Q: How can a small protein grip a site where aromatic and aliphatic side chains lie among hydroxyl groups and positive charges? The target is a flavodoxin-like domain-containing protein from Fusobacterium, and the binder is a 71-residue minibinder.

Target sequence: MKKSLIVYYSLSGLTKKVVDVLKKFTDADIYEIDLEKPYSRLTAYTIGLGHCKTGYEPIIRNDIDLSDYDKIFIGGPAWWFTYAPPIHSFIKKYDLSDKVIYPFGTATSNFGSYFERFTKECKAKEMKKPLKIFKSTFKNNLEDTVKAWLDEEYIK

Starting binder: MDYKDMTKEELKEKIKELLSKRIKVQDIDNEGDITAESFDEDLSKESIEELQLIYLVMVQSDEEFLKKLFN

Predicted complex (target, then binder):
Amino acid sequence: MKKSLIVYYSLSGLTKKVVDVLKKFTDADIYEIDLEKPYSRLTAYTIGLGHCKTGYEPIIRNDIDLSDYDKIFIGGPAWWFTYAPPIHSFIKKYDLSDKVIYPFGTATSNFGSYFERFTKECKAKEMKKPLKIFKSTFKNNLEDTVKAWLDEEYIK
Amino acid sequence: MDYKDMTKEELKEKIKELLSKRIKVQDIDNEGDITAESFDEDLSKESIEELQLIYLVMVQSDEEFLKKLFN
């Protein structure tokens, strides 16, 4: 029947930690965006700025069939005050117009226009309130924060 | 000095200069303390041709980015 999916990109693993908690509470399937040409720490800080500004679409190496999913979590790190380019590639490659989208992200302290831009670019059936996780949250109540958001936005 | 005339070490130092400015603006998705020096190993792994490309892209992007930040 209908399933839930977690779509994510993570460079350093911080976003992956949020995914682990989402998996724990939802038992959703997981899809990690894998790029043909991966970013490194260096390229994220150097060429990544231009990629974020221009809407560059890195090539996704791993394919997925979305036909069995009606609820999709989509998230990654904030790079240069917006969503990272792998997230851009995903929402451009796949038709999400019949899906309920649960946006989430990780940032040190500032998401900038991440979710404003994401909502404008991601054509969805329904767009939920975003889950915003800051670096400081990992030291305290990550699970409680995620659980509270799921209770509010995600129907069990 | 034109980037074509720079040695690999000169390019690395110029890129680190630009990284210092970017690190002050945003620490993107990093678990540790980050400094321009923390990129020394990353930079050493790149060819001189790749460093030339990175430098040019950074100079162009920084010009546009800094204008927006200070407007």
């Amino acid at each position: 029947m209908k399933k839930s999916l977690i779509v994510y990109y993570s460079l350093s693993g911080l976003t992956k930690k949020v995914v682990d908690v989402l998996k724990k509470f939802t038992d959703a399937d997981i899809y990690e965006i894998d790029l043909e040409k991966p970013y490194s720490r260096l390229t994220a800080y150097t060429i990544g700025l231009g990629h974020c500004k221009t809407g560059y679409e890195p090539i996704i190496r791993n394919d997925i069939d979305l036909s069995d999913y009606d609820k999709i979590f989509i998230g990654g790190p904030a790079w240069w005050f917006t969503y990272a380019p792998p997230i851009h590639s995903f929402i451009k490659k796949y038709d999400l117009s019949d899906k309920v989208i649960y946006p989430f992200g990780t940032a040190t302290s500032n998401f900038g226009s991440y979710f404003e831009r994401f909502t404008k670019e991601c054509k969805a059936k329904e767009m939920k309130k975003p889950l915003k996780i800051f670096k400081s949250t990992f030291k305290n109540n990550l699970e409680d924060t995620v659980k509270a958001w799921l209770d509010e936005e995600y129907i069990k | 000095m034109d980037y074509k005339d720079m040695t690999k070490e000169e390019l690395k130092e110029k890129i680190k200069e630009l990284l210092s400015k970017r690190i002050k603006v945003q620490d993107i998705d990093n678990e540790g303390d980050i400094t321009a020096e923390s990129f020394d190993e990353d930079l050493s792994k790149e060819s001189i041709e790749e460093l030339q490309l990175i430098y040019l892209v950074m100079v162009q992007s920084d010009e546009e980015f800094l204008k927006k930040l200070f407007n």

A: It has to cover nonpolar surface while finding partners for the polar groups it buries. All structures and outcomes here are computed predictions, not laboratory measurements.

Q: The first design combines I28T and I34L in the binder's loop. Ile28 nestles among the target's Ala44, Tyr45, Trp79 and Trp80, and Ile34 leans on that tyrosine. What happens?

A: Predicted affinity falls. Leu34 still meets target Tyr45, while Thr28 hydrogen-bonds to it but gives up Ala44 and Trp80. A small polar residue probably fills this aromatic hollow poorly, though either mutation could be responsible.

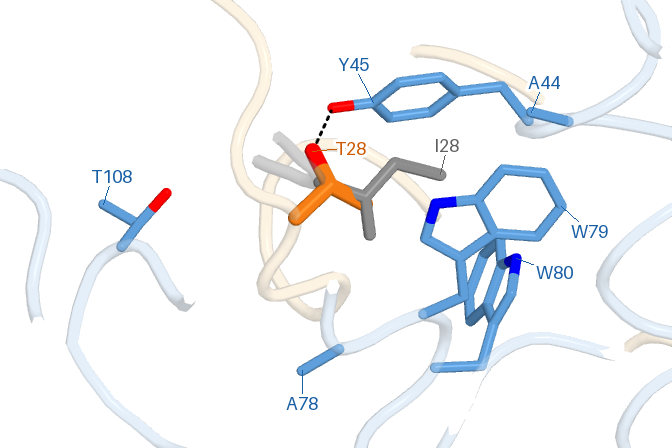
I28T near target Tyr45, Trp79 and Trp80, with the old side chain gray, the new one orange and target residues blue. Each close-up shows one of several predicted models, with close polar atoms joined by dashes; the text goes by what most predictions agree on, which may be fewer bonds.

Q: What about D29E? In the binder's loop, Asp29 hydrogen-bonds to target Ser12 and touches Leu14 and Pro77.

A: The calculation favors it, making this the best design so far. Glu29 keeps those partners and adds hydrogen bonds to target Thr15, including its backbone. The extra methylene plausibly supplies the reach.

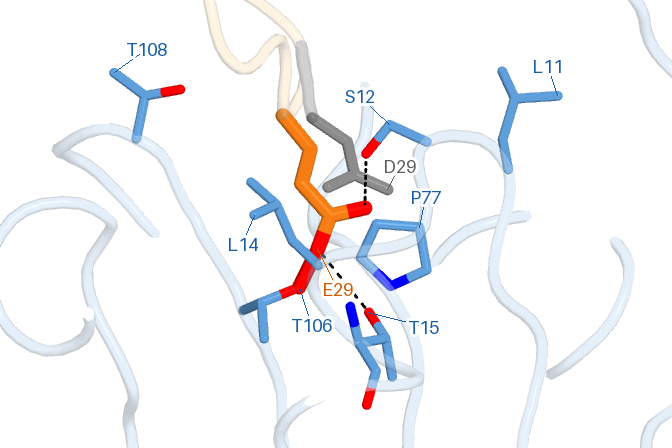
D29E beside target Ser12, Leu14, Thr15 and Pro77.

Q: Building on that, E29T replaces the glutamate, and D42I replaces a second-helix aspartate that pairs with target Arg41 and touches Leu42.

A: This is a far poorer predicted binder. Its placement is too uncertain to describe contacts, so blaming lost hydrogen bonds or charge pairing is only conjecture.

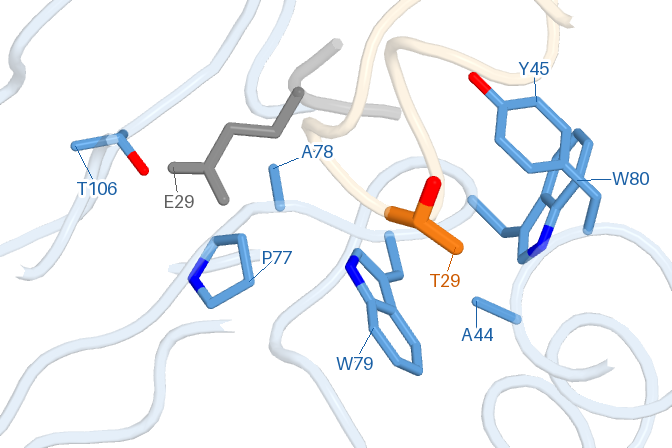
E29T laid onto the earlier pose, near target Tyr45, Pro77 and Thr106.

Q: Binder Leu43, also in the second helix, rests against target Leu42. How does L43Y fare?

A: Predicted affinity falls sharply. Tyr43 still touches that leucine, and binder Glu50 gains a salt bridge to target Lys37, but binder Ser38 loses a hydrogen bond to target Arg41. The bulky ring may unseat the helix.

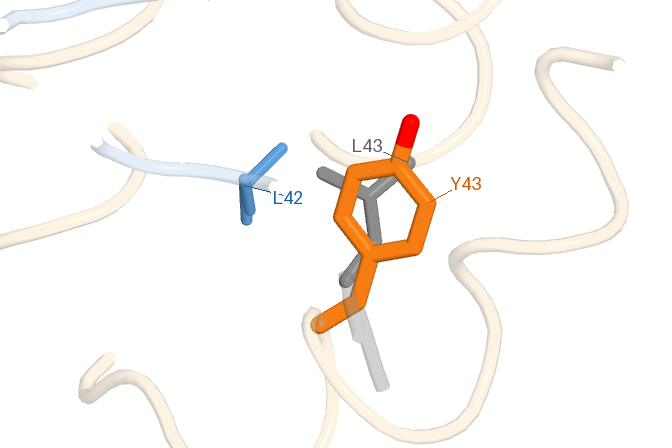
L43Y next to target Leu42.

Q: And G32Y with D42Y? The binder's loop residue Gly32 grazes target Lys135, while Asp42 makes the salt bridge to target Arg41.

A: The pair is strongly disfavored by the calculation. Tyr32 finds no lasting partner, and Tyr42 lies against target Arg41 and Leu42 without a complementary charge. That loss is a likely cost, though replacing a flexible glycine may also matter.

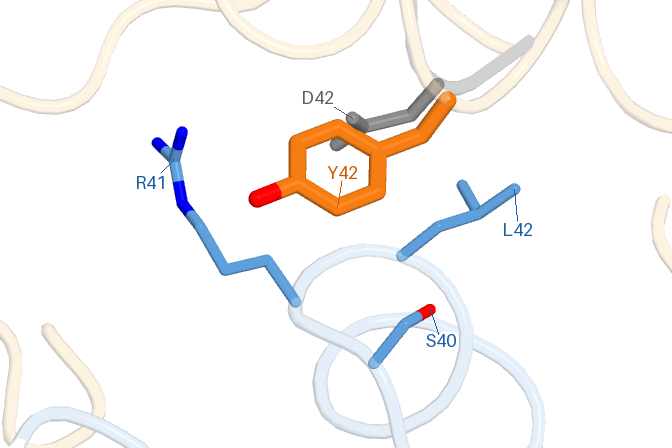
D42Y beside target Arg41 and Leu42.

Q: In the binder's first helix, Arg22 hydrogen-bonds to the backbone of target Tyr45 and Thr46 and lies along Leu49 and Trp80. What does R22I do?

A: It makes a poorer predicted binder. Ile22 retains only the Trp80 contact. Arginine's length and hydrogen-bond donors seem well suited to reaching the target's backbone carbonyls.

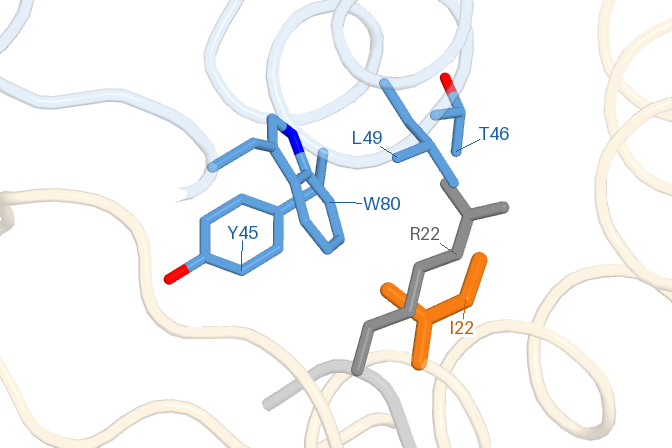
R22I with target Tyr45, Thr46, Leu49 and Trp80.

Q: Next come V25L and E29S. First-helix Val25 touches target Phe81, and Glu29 bonds to target Ser12 and Thr15.

A: Predicted affinity is about unchanged, and neither mutation is kept. Leu25 stays on Phe81, while Ser29 turns to target Tyr45. Either the glutamate's contacts are replaceable or the leucine offsets their loss.

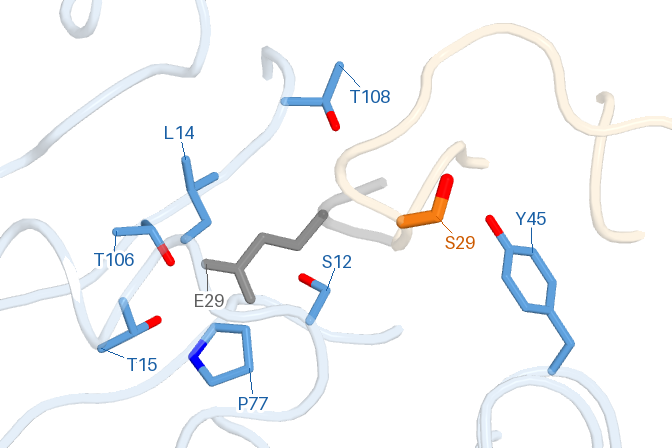
E29S with target Ser12, Thr15 and Tyr45.

Q: What of Q26I with E31Q in the loop? Gln26 touches target Trp80 and Phe81 and bonds to their backbone. Glu31 touches target Leu14 and pairs with Lys17.

A: The design is inferior by the score. Ile26 keeps the packing without the hydrogen bonds, and Gln31 trades the salt bridge for a bond to the backbone of target Ser12. Binder Asp27 also loses hydrogen bonds, suggesting a wider disturbance of the loop.

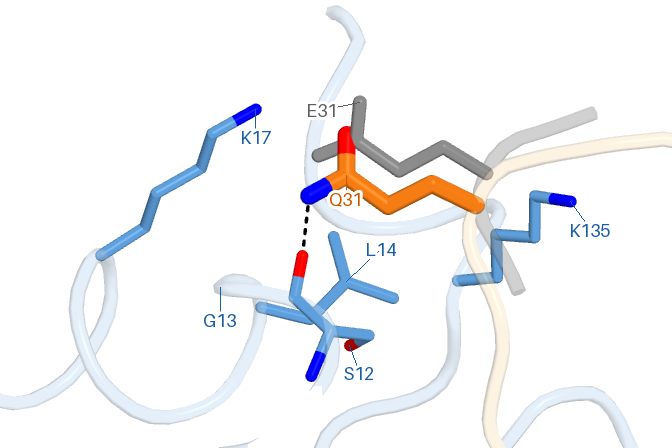
E31Q near target Ser12, Leu14 and Lys17.

Q: Ile54, in the binder's third helix, meets target Leu42, Thr46 and Ile47. How does I54V compare?

A: Predicted affinity falls steeply. Val54 has the same neighbors, but binder Arg22 loses its bonds to the target backbone. Removing one carbon may alter how the helices settle onto the target.

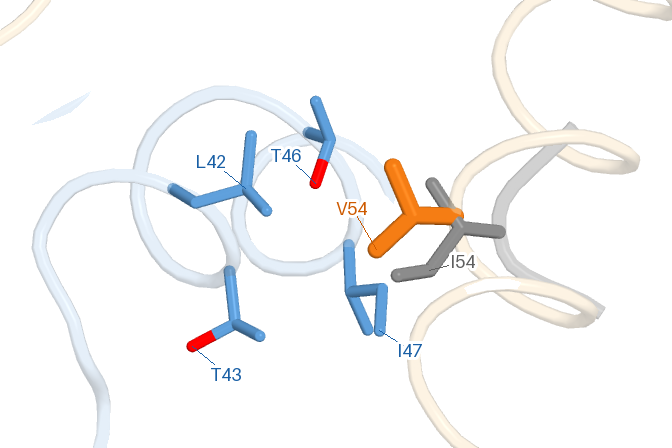
I54V against target Leu42, Thr46 and Ile47.

Q: And Q26E alone, at the glutamine that bonds to the backbone of target Trp80 and Phe81?

A: The calculation disfavors it. Glu26 holds no stable contact with the target. A carboxylate cannot donate hydrogen bonds as an amide does, and probably prefers water to this aromatic surface.

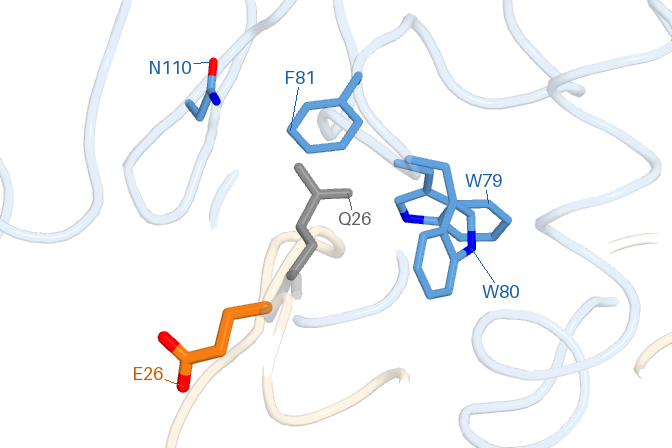
Q26E near target Trp80 and Phe81.

Q: Its loop neighbor Asp27 hydrogen-bonds to target Tyr45 and, through its own backbone, to Thr108. What follows from D27P?

A: Predicted affinity rises, so the best design so far now carries D27P and D29E. Pro27 sits against target Tyr45 and Trp80 and bonds backbone to backbone with the latter, as Glu29 now does with target Ala78. Proline's rigid, nonpolar ring may suit the aromatics enough to outweigh the backbone bonds that binder Gln26 gives up.

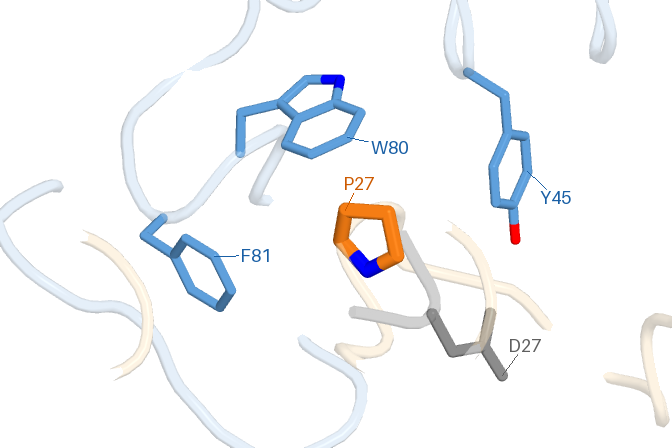
D27P, with the old binder laid onto the new pose, near target Tyr45 and Trp80.

Q: Second-helix Phe39 spans target Arg41, Leu42 and Tyr45. What about F39V?

A: It is far inferior by the score. Val39 makes no persistent contact, the binder shifts, and its Arg22 loses hold of the target backbone. The large ring appears to brace the whole arrangement.

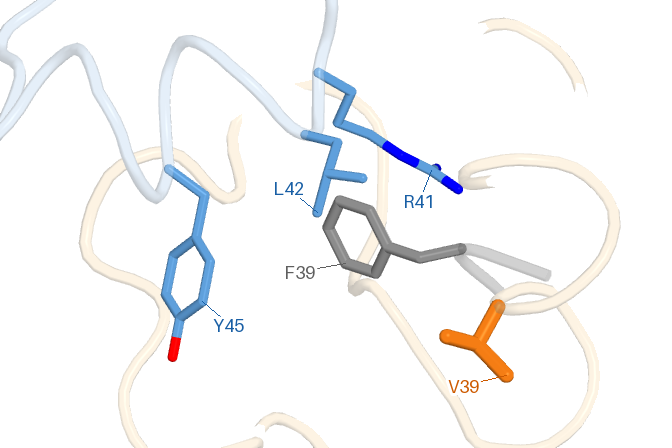
F39V with target Arg41, Leu42 and Tyr45.

Q: Consider L19Q with P27Y. First-helix Leu19 touches target Tyr45, and Pro27 touches both that ring and Trp80.

A: A much poorer predicted binder results. Both new residues contact Tyr45, and Gln19 bonds to its backbone, but Tyr27 loses Trp80. Binder Ile23 also leaves the tyrosine. Disrupted nonpolar packing is a plausible cause, with neither mutation isolated.

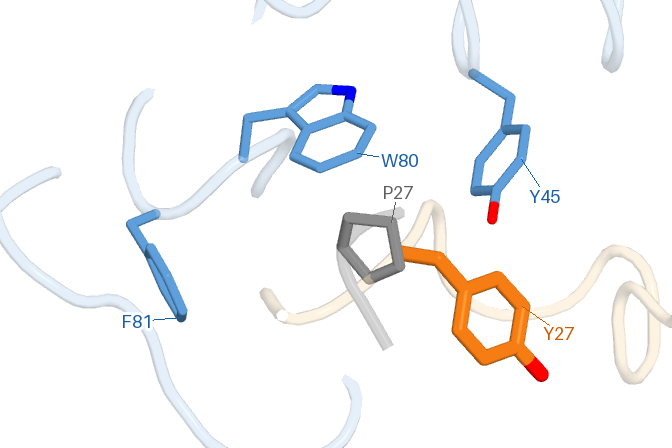
P27Y near target Tyr45, Trp80 and Phe81.

Q: What if E29D restores the aspartate? Glu29 now bonds to target Ser12, Thr106 and Ala78, and touches Leu14, Pro77 and Ala107.

A: Predicted affinity holds roughly level, and Glu29 stays. Asp29 also reaches Ser12 and Thr106, so glutamate's earlier advantage apparently depends on the surrounding loop.

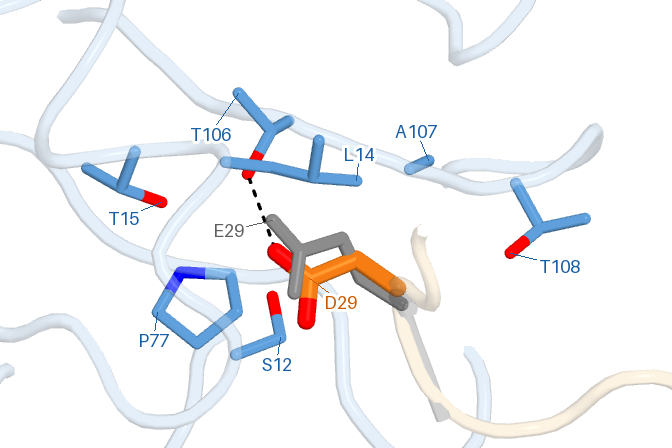
E29D among target Ser12, Leu14, Pro77 and Thr106.

Q: How about D42L with I54V? Binder Asp42 pairs with target Arg41, and Ile54 rests on target Leu42 and Thr46.

A: The calculation heavily disfavors them. The new leucine touches only target Leu42, and Val54 only Thr46. Since I54V alone is already costly in an earlier design, the lost salt bridge's share is unclear.

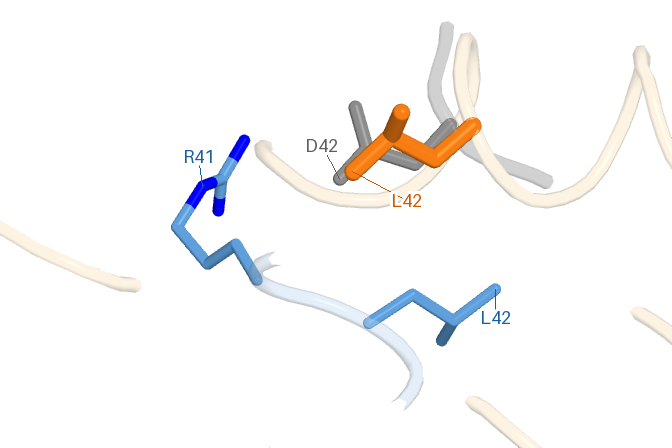
D42L beside target Arg41 and Leu42.

Q: Now take I34Q and E46L, both in loops. Ile34 leans on target Tyr45, while Glu46 just brushes target Leu42.

A: Predicted affinity falls. Leu46 remains peripheral, Gln34 hydrogen-bonds to the tyrosine, and binder Pro27 loses its aromatic contacts, although Gln26 regains its old ones. A polar group at position 34 may unsettle the packing, but the mutations aren't separated.

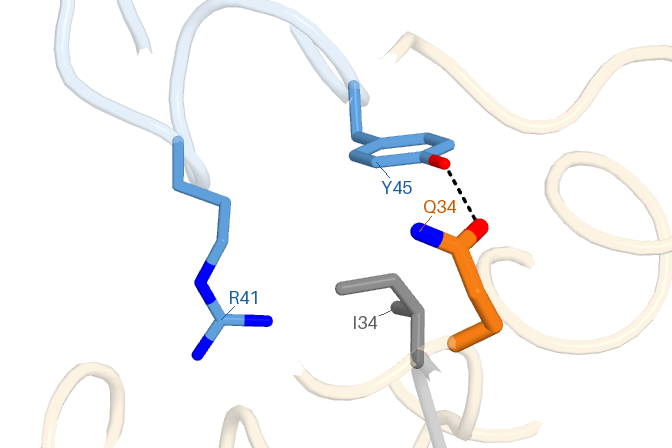
I34Q near target Arg41 and Tyr45.

Q: First-helix Ile23 also lies against target Tyr45. What does I23S give?

A: A poorer predicted binder. Ser23 hardly reaches the ring, and although binder Arg22 gains contact there, it probably cannot replace isoleucine's nonpolar cover.

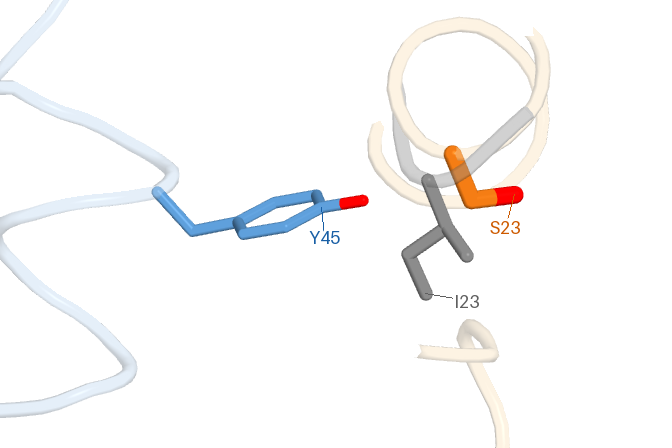
I23S next to target Tyr45.

Q: And the loop mutations E31P and S61D? Glu31 contacts target Leu14, Lys17 and Lys135, whereas Ser61 skims target Leu49.

A: This is superior by the score and becomes the best design so far. Pro31 gives up the Lys17 salt bridge but keeps Leu14 and its backbone bond to Lys135. Asp61 lightly touches target Lys53. Loop stiffening or charge attraction could explain the gain, and neither mutation can take sole credit.

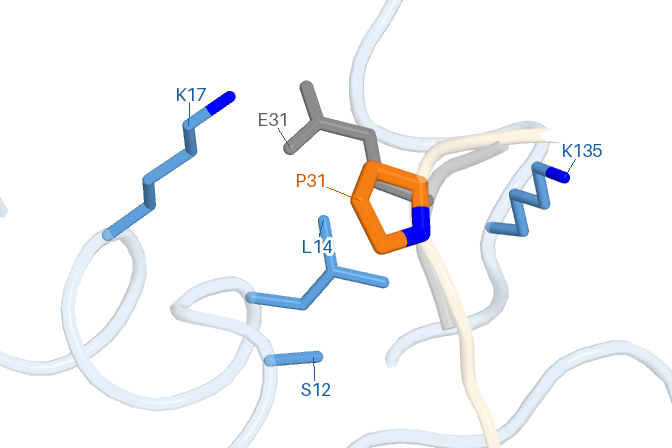
E31P with target Leu14, Lys17 and Lys135.

Q: In that design's fourth helix, Glu63 touches target Lys53, and Leu66 grazes target Gly50 and Thr54. What about E63F with L66M?

A: The calculation disfavors the pair. Neither new side chain settles on the target, and binder Lys67 loses target Thr54. Removing an acid near a lysine may contribute.

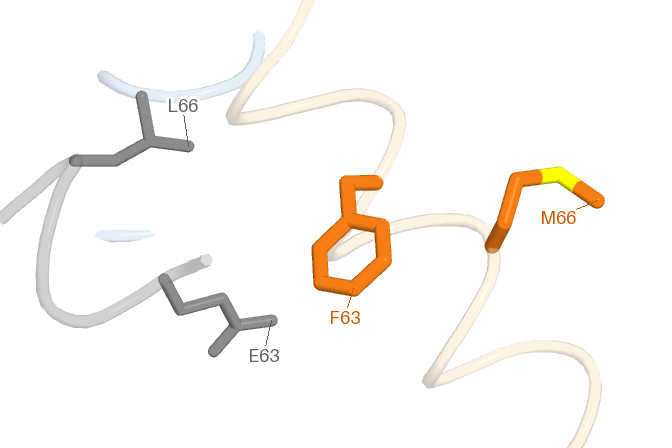
E63F and L66M, with the old binder laid onto the new pose and no target residue close enough to draw.

Q: Which design is best overall?

A: The one carrying D27P, D29E, E31P and S61D. It is a far better predicted binder than the start, with a confidently modelled interface.

Final binder: MDYKDMTKEELKEKIKELLSKRIKVQPIENPGDITAESFDEDLSKESIEELQLIYLVMVQDDEEFLKKLFN

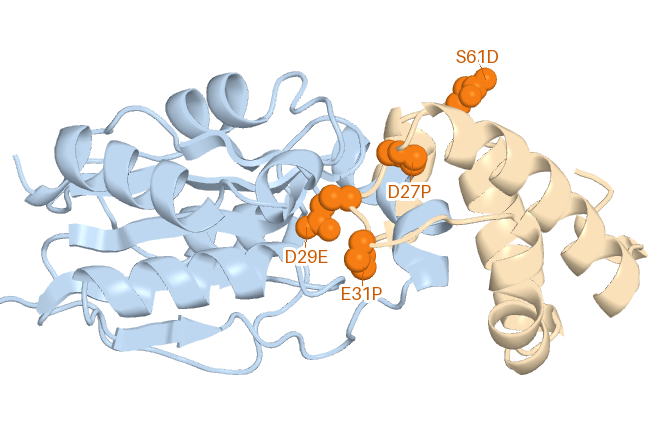
The final complex, with the target pale blue, the binder pale orange and side chains that differ from the start as orange spheres.

Q: So what does this target want from a binder?

A: The predictions favor nonpolar cover around target Tyr45, supplied by binder Leu19, Ile23, Pro27, Ile28, Ile34 and Phe39, with Pro27 and Ile28 also meeting target Trp80. They favor closely fitted aliphatic residues, Leu43 and Ile54, against target Leu42.

Among polar contacts, they favor binder Arg22 reaching the target backbone and probably Asp42 opposite target Arg41, though that aspartate is never changed alone. Either acid serves at binder position 29 once Pro27 is present, and Pro31 and Asp61 are favored together.

They argue against shrinking the binder's nonpolar anchors or making them polar, placing tyrosine at position 43, or putting a negative charge at position 26.